# A nanobody against the Xylella fastidiosa antirestriction protein

Our starting design was a nanobody of 115 residues, seated against a largely helical surface of the antirestriction protein from Xylella fastidiosa.

Target sequence: MNTPKNPITVSEVPEGDLGFMLTQLREDLIIRSESVICIWMRRLCKHYSGALWHYYRLSNGGFYMAPDLDELLEIQVDGNGFNGKMSADAAGIVATLFGLNHLVTEVAERDAVEVLIKRHELLYEFAIGHPEATAIFDAID

Starting nanobody: QLQLVESGGGLVQAGGSMRLSCAASRNIRRLLVGWHRQAPGKQRELVAKIYFKSAKYADSVKGRFTISRDNTKNTVYLQMNSLKVEDTAVYYCAAMKARTSEDYWGQGTQVTVSS

Every structure and binding outcome here was computed, and none was measured. Numbering runs sequentially along each chain, without an antibody scheme.

From CDR1, Leu32 rested on target Val104 and Ile117. CDR2 lay along target Asn101 and Thr105, with its Tyr51 and Phe52 reaching target His120. CDR3 set Met96 against target Arg110, Val113 and Glu114, while its Arg99 and Asp103 formed salt bridges with target Glu121 and Arg110, respectively.

## CDR1 and CDR2 along the helical face

The first candidate, Arg30Phe, was predicted to bind more tightly than the start. In CDR1, the arginine had only grazed target Glu121 and Tyr124, whereas the phenylalanine packed against both, and binder Arg29 also settled on Tyr124. A flat ring probably suited this surface better than a flexible, charged chain, although binder Ser54 and Ser101 lost hydrogen bonds. This design became the incumbent, the best so far and the basis for further substitutions.

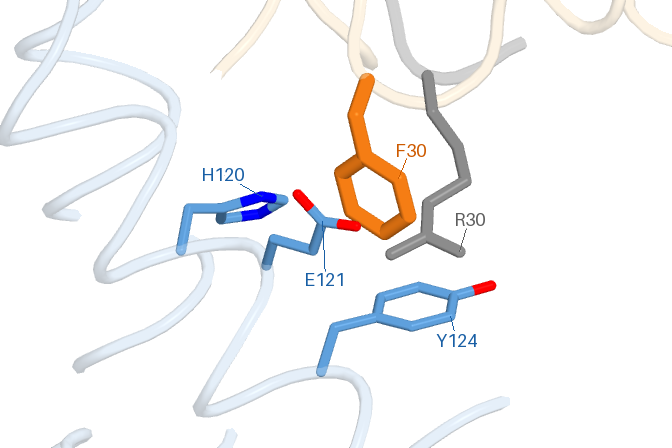
Arg30Phe beside target His120, Glu121 and Tyr124, with the old side chain gray, the new one orange and target residues blue. Only one of the repeated predictions is pictured each time, with dashes for its possible hydrogen bonds; the text goes by what most predictions agree on, which may be fewer bonds.

With Phe30Tyr/Phe52Tyr/Arg99Gly, predicted binding was much weaker. Both new rings kept the earlier packing, Tyr30 added a hydrogen bond to target Glu125, and Tyr52 reached target Asn101. Gly99 gave up only a faint contact with target Glu114. These contacts did not explain the drop; a looser CDR3 or the cost of taking hydroxyls out of water may have contributed.

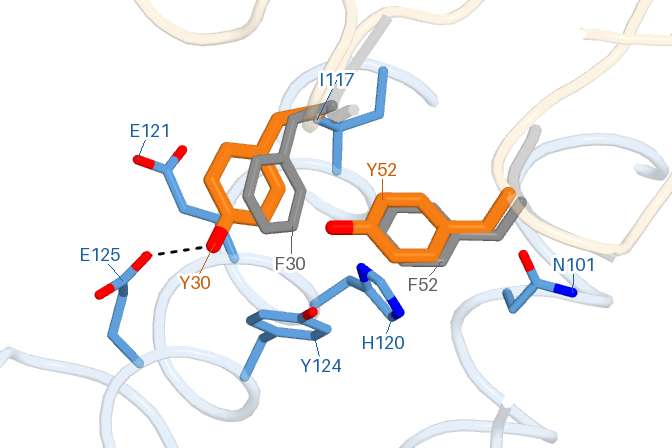
Phe30Tyr/Phe52Tyr near target Asn101, His120, Glu121, Tyr124 and Glu125.

Lys49Asp/Ala55Gln was far less likely to bind, by the model. Binder Lys49 had lain against target Thr105 and hydrogen-bonded to the backbone of Val107, while binder Ala55 scarcely met Thr105. The candidate could not be placed reliably, so its contacts were unknown. A short, acidic aspartate would be a poor stand-in for a long hydrogen-bond donor, though the glutamine may also have mattered.

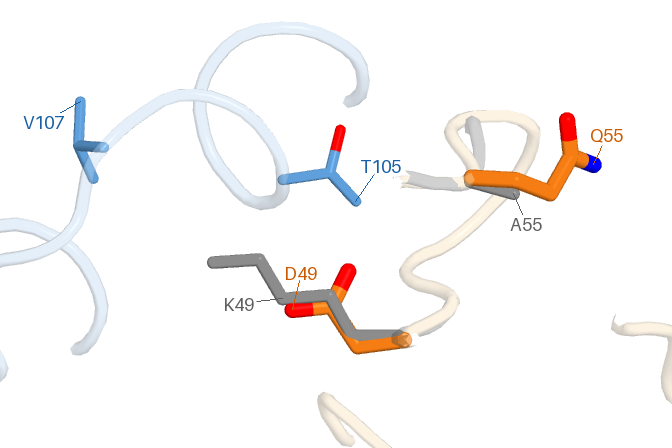
Lys49Asp/Ala55Gln laid onto the incumbent's pose, beside target Thr105 and Val107.

Tyr51Val/Lys56Gln/Glu102Trp was predicted to weaken binding greatly. Binder Tyr51 had fitted among target Asn101, Val104, Ile117 and His120, hydrogen-bonding to the histidine. Binder Lys56 had formed a salt bridge with target Glu106, and binder Glu102 had brushed target Arg110. No dependable pose emerged. Valine lacks the ring and hydroxyl, and glutamine lacks the charge, so either loss could have hurt.

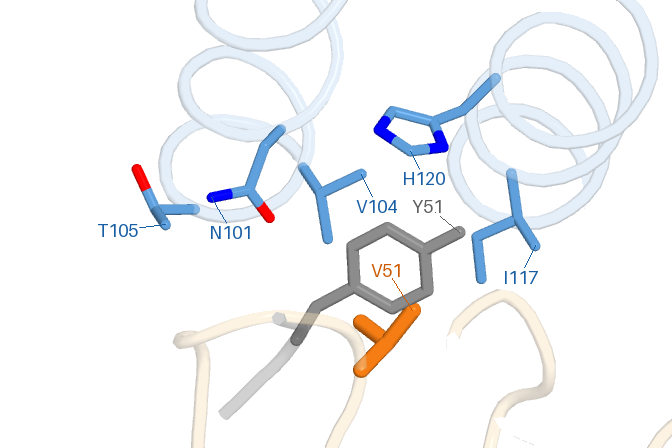
Tyr51Val among target Asn101, Val104, Ile117 and His120.

Phe30Ile/Ala55Asp gave a much poorer predicted binder. Ile30 only skimmed target Glu121, and neither it nor binder Arg29 held on to target Tyr124, although binder Leu32 gained packing on target Ile117. Asp55 stayed at the fringe of target Thr105, as alanine had. The branched isoleucine seemed unable to cover the ring's patch, but its effect was not separated from that of the new charge.

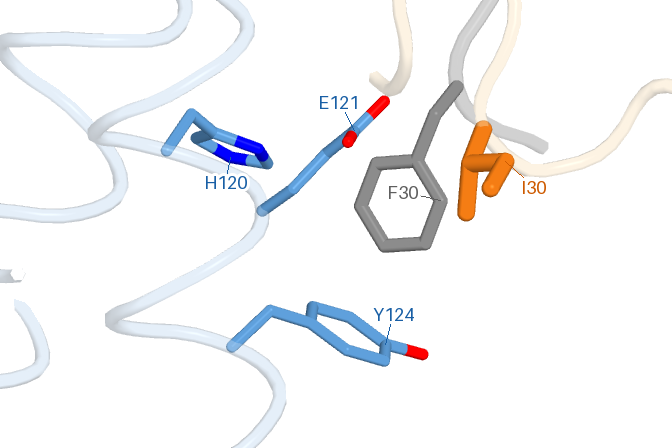
Phe30Ile beside target His120, Glu121 and Tyr124.

The single substitution Phe30His was predicted to weaken binding. Histidine still packed against target Glu121 and Tyr124, binder Lys53 gained contact with target Phe98, and binder Ser54 regained its hydrogen bond to the backbone of target His102. We can infer that a ring alone was insufficient, and that phenylalanine's larger, less polar face suited the site better. The incumbent kept Phe30.

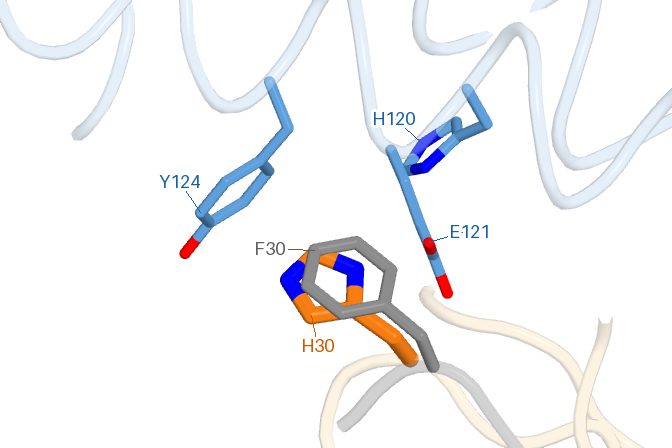
Phe30His against target His120, Glu121 and Tyr124.

## The edge of CDR3

The candidate carrying Ile50Thr/Ala55Val/Ser101Tyr was predicted to bind more weakly. Binder positions 50 and 55 remained marginal to target Thr105. Where Ser101 had hardly engaged, Tyr101 leaned on target Glu114 and hydrogen-bonded through its backbone to target Arg110. Binder Leu32 and Ser54 also gained contacts, but Arg29 came off target Tyr124. This mixed picture offered no clear cause.

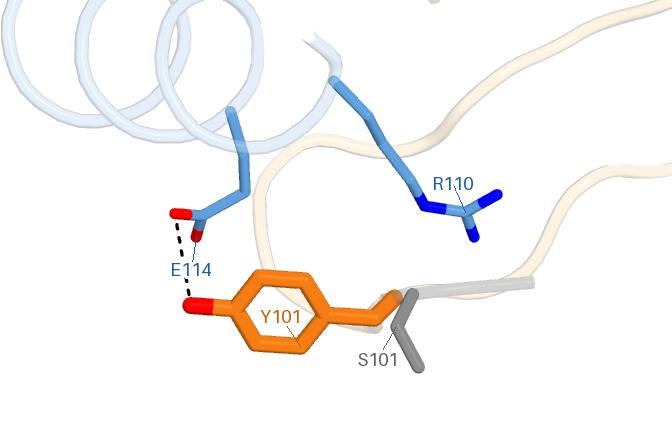
Ser101Tyr next to target Arg110 and Glu114.

Phe30Asn/Thr100Asn/Ser101Trp made predicted binding far weaker, and left the binder's position uncertain. Binder Thr100 and Ser101 had made only glancing contact around target Glu114, so the most evident sacrifice was the Phe30 ring on target Glu121 and Tyr124. A small, polar asparagine probably could not replace it, and tryptophan may have crowded CDR3.

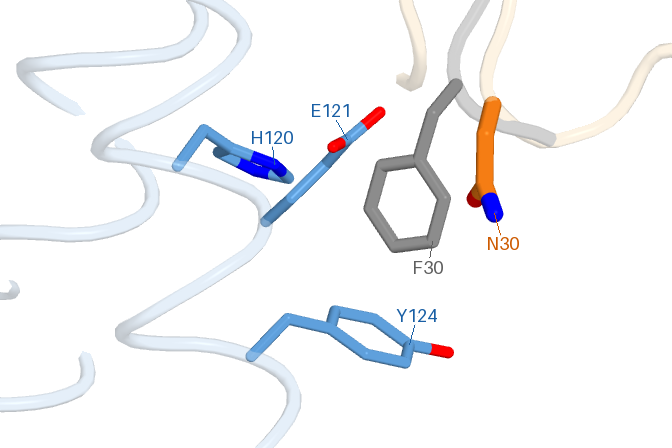
Phe30Asn near target His120, Glu121 and Tyr124.

Ser54Leu/Arg99Tyr/Ser101Lys was a far poorer predicted binder, with no trustworthy pose. Binder Ser54 had tucked against target Asn101 and Thr105, hydrogen-bonding to the asparagine, while binder Arg99 and Ser101 had lightly touched target Glu114. Leucine removed a hydroxyl and added bulk at a close polar contact. That was a plausible cost, though the CDR3 substitutions could have shared in it.

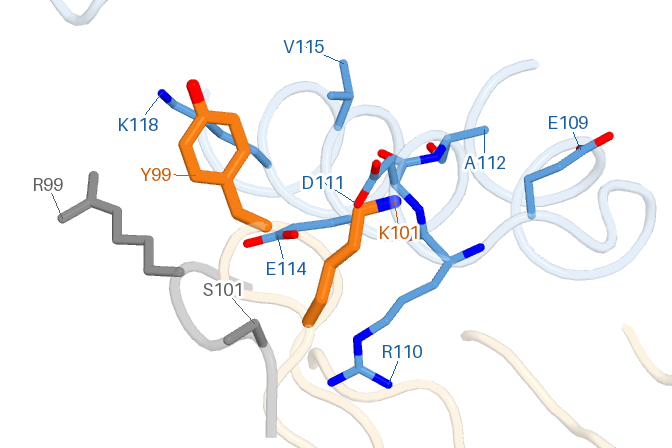
Arg99Tyr/Ser101Lys superimposed on the incumbent's pose, near target Arg110, Asp111, Glu114 and Lys118.

## Binder position 32 and the target's valines

By the model, Leu32Arg/Ala55Val/Glu102Asp was much less likely to bind. Binder Leu32 had rested on target Val104, whereas binder Ala55 and Glu102 were peripheral. No reliable arrangement was found for the candidate. Arginine would have brought a charge toward the nonpolar patch of target Val104, Val113 and Ile117, probably with little to repay the loss of its surrounding water.

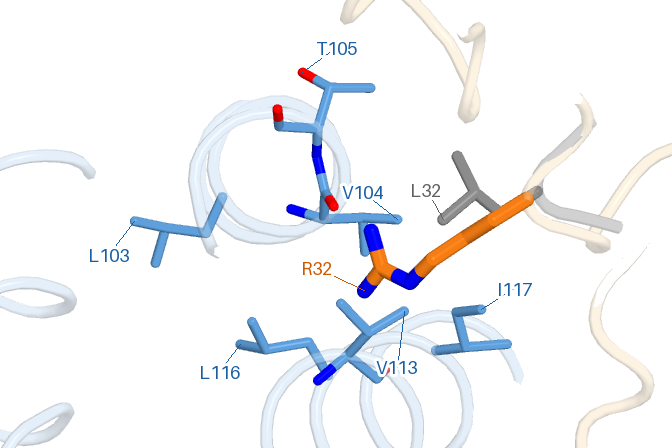
Leu32Arg laid onto the incumbent's pose, among target Val104, Val113 and Ile117.

For Leu32Asp/Glu102Asp, predicted binding was also far weaker, and the pose was unresolved. The leucine that had met target Val104 was now a short acid, which suggested that this patch disfavored either charge. However, both candidates also shortened binder Glu102 near target Arg110, so position 32 was not isolated.

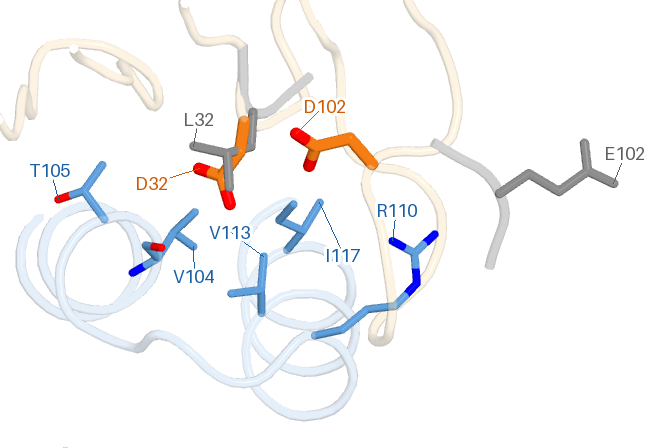
Leu32Asp/Glu102Asp placed on the incumbent's pose, with target Val104, Arg110, Val113 and Ile117.

Phe30Asn/Leu32Met/Lys56His was predicted to bind much more weakly. Methionine kept the side chain facing target Val104 nonpolar, but the binder gave up both the ring on target Tyr124 and the lysine paired with target Glu106. Without a credible pose, and with those other losses, the result said little about methionine itself.

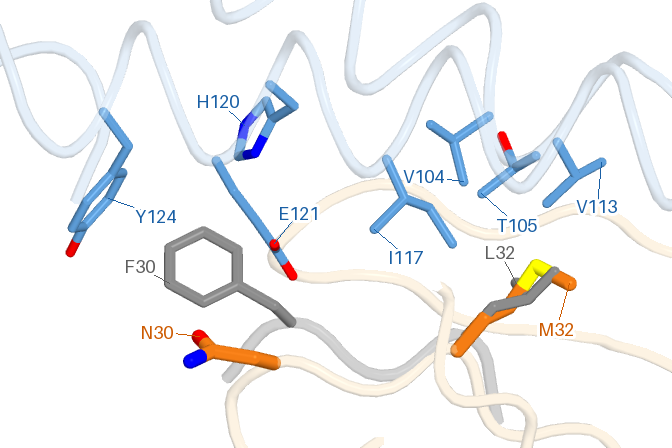
Phe30Asn/Leu32Met near target Val104, Ile117, Glu121 and Tyr124.

## The surface around target Arg110 and Val113

Met96Gln/Ser101Asp/Glu102Trp was predicted to weaken binding sharply. Binder Met96 had packed against target Arg110, Val113 and Glu114, with binder Ser101 and Glu102 at the margin. The new complex was too uncertain to read. Glutamine may have been too polar for that packing, and Asp101 may have repelled target Glu114. The incumbent still carried only Arg30Phe.

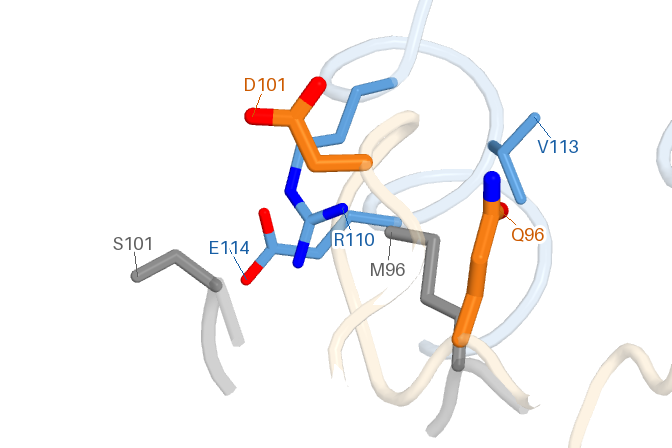
Met96Gln/Ser101Asp laid onto the incumbent's pose, beside target Arg110, Val113 and Glu114.

With Lys56Asn/Met96Tyr/Thr100Ile, predicted binding was stronger. Asn56 traded the salt bridge with target Glu106 for packing on target Thr105 and a hydrogen bond to its backbone. Tyr96 lay on target Arg110 and Val113, while Ile100 made no lasting contact. Binder Leu32 shifted from target Val104 to Val113, and binder Ala98 and Ser101 engaged target Glu114. A ring against arginine and valine plausibly helped, but the credit belonged to the set. All three substitutions entered the incumbent.

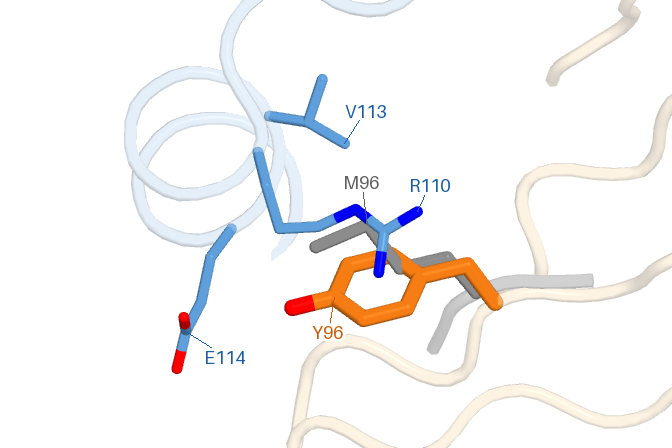
Met96Tyr against target Arg110, Val113 and Glu114.

Leu32Phe made the new incumbent far less likely to bind, by the model. The leucine had sat against target Val113, and with phenylalanine no convincing pose remained. Because this substitution came alone, it showed that being hydrophobic was not enough here. The larger, rigid ring probably did not fit the available space.

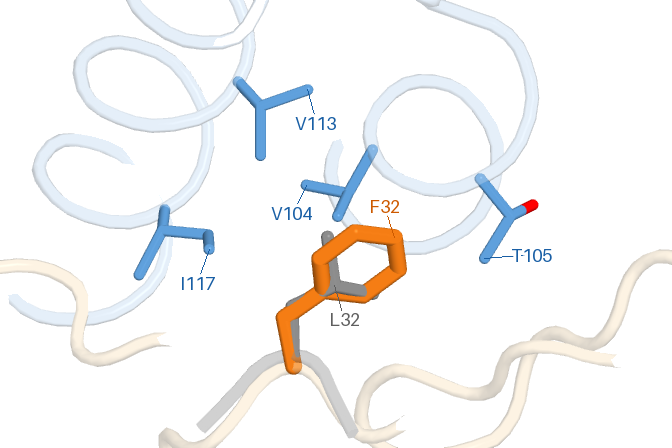
Leu32Phe among target Val104, Thr105, Val113 and Ile117.

Phe30Arg/Asn56Tyr/Ser101Arg was a much poorer predicted binder. Arg101 formed salt bridges with target Asp111 and Glu114, but Arg30 kept only target Tyr124, and Tyr56 lost the hydrogen bond to the backbone of target Thr105. Binder Arg29, Leu32 and Arg99 also lost their respective contacts with target Tyr124, Val113 and Glu121. The new charge pairs apparently could not offset losses across all three loops.

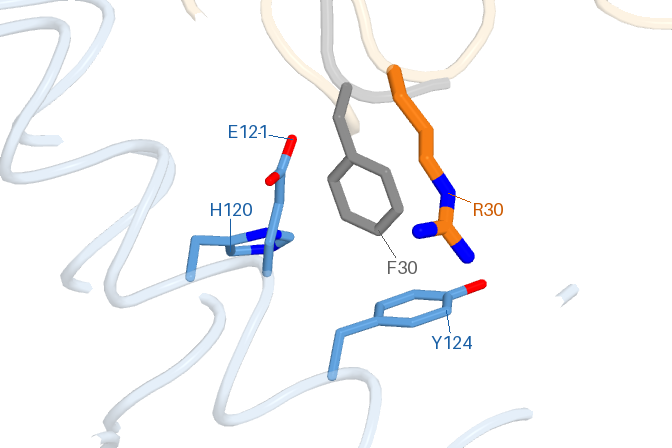
Phe30Arg beside target His120, Glu121 and Tyr124.

Asn56Lys/Tyr96Phe was predicted to strengthen binding. The restored Lys56 still packed against target Thr105, but hydrogen-bonded to the backbone of Glu106. Phe96 kept target Arg110 and Val113 and added Glu114, while binder Ser101 gained side-chain and backbone hydrogen bonds to target Arg110. Dropping the hydroxyl may have let the ring settle more closely, though the lysine could also have helped. Both substitutions were kept.

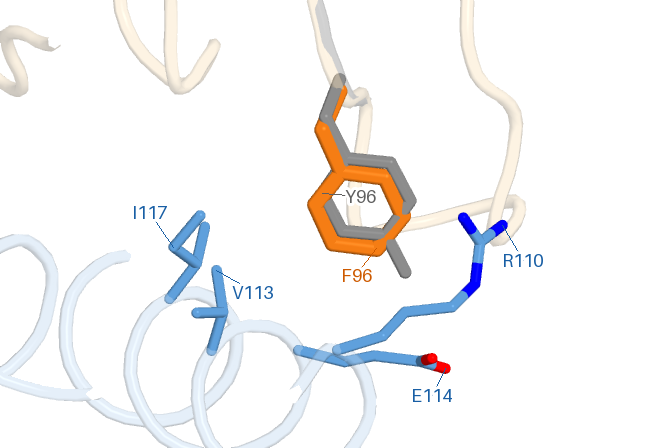
Tyr96Phe next to target Arg110, Val113, Glu114 and Ile117.

## The whole interface

The best design overall carried Arg30Phe/Met96Phe/Thr100Ile. It was predicted to bind far more tightly than the start, and its interface was modelled with confidence.

Final nanobody: QLQLVESGGGLVQAGGSMRLSCAASRNIRFLLVGWHRQAPGKQRELVAKIYFKSAKYADSVKGRFTISRDNTKNTVYLQMNSLKVEDTAVYYCAAFKARISEDYWGQGTQVTVSS

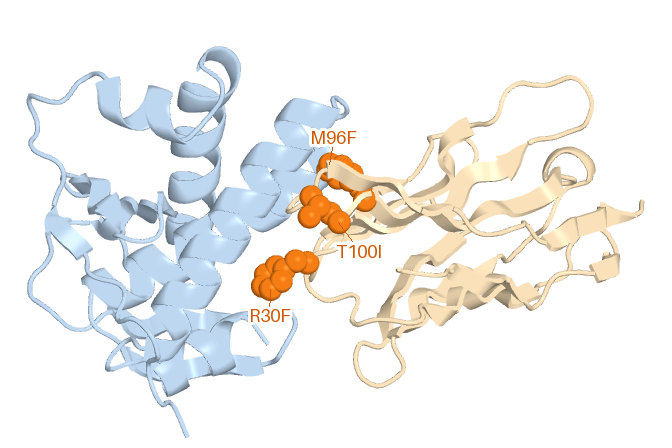
The final complex, with the target pale blue, the binder pale orange and the side chains of Arg30Phe/Met96Phe/Thr100Ile as orange spheres.

So what did this target want from a binder? The predictions favored nonpolar rings at two sites: binder position 30, against target Glu121 and Tyr124, and binder position 96, against target Arg110, Val113 and Glu114. The case for Phe30 was firmer, since it outperformed arginine and histidine in single substitutions. Phe96 and Ile100 each arrived alongside other changes. At binder position 32, facing the target's nonpolar patch, the predictions favored leucine.

The favored design also kept its original CDR2. Tyr51 and Phe52 supplied rings around target His120, the small Ser54 hydrogen-bonded to target Asn101, and Lys49, Lys53 and Lys56 reached the target's backbone. In CDR3, Ala98 fitted against target Glu114 and Ile117, Ser101 linked target Arg110 and Glu114, Arg99 paired with target Glu121 and Glu125, and Asp103 paired with target Arg110. None of these binder residues was varied alone.

The predictions argued against phenylalanine at binder position 32 and, less directly, against charge there, small or polar replacements for Phe30, and removing the ring or hydrogen-bond donors at positions 49, 51 and 54. Candidates with larger side chains at binder position 101 fared worse even when they gained contacts. Overall, the predictions favored well-fitted nonpolar packing with the surrounding polar contacts preserved.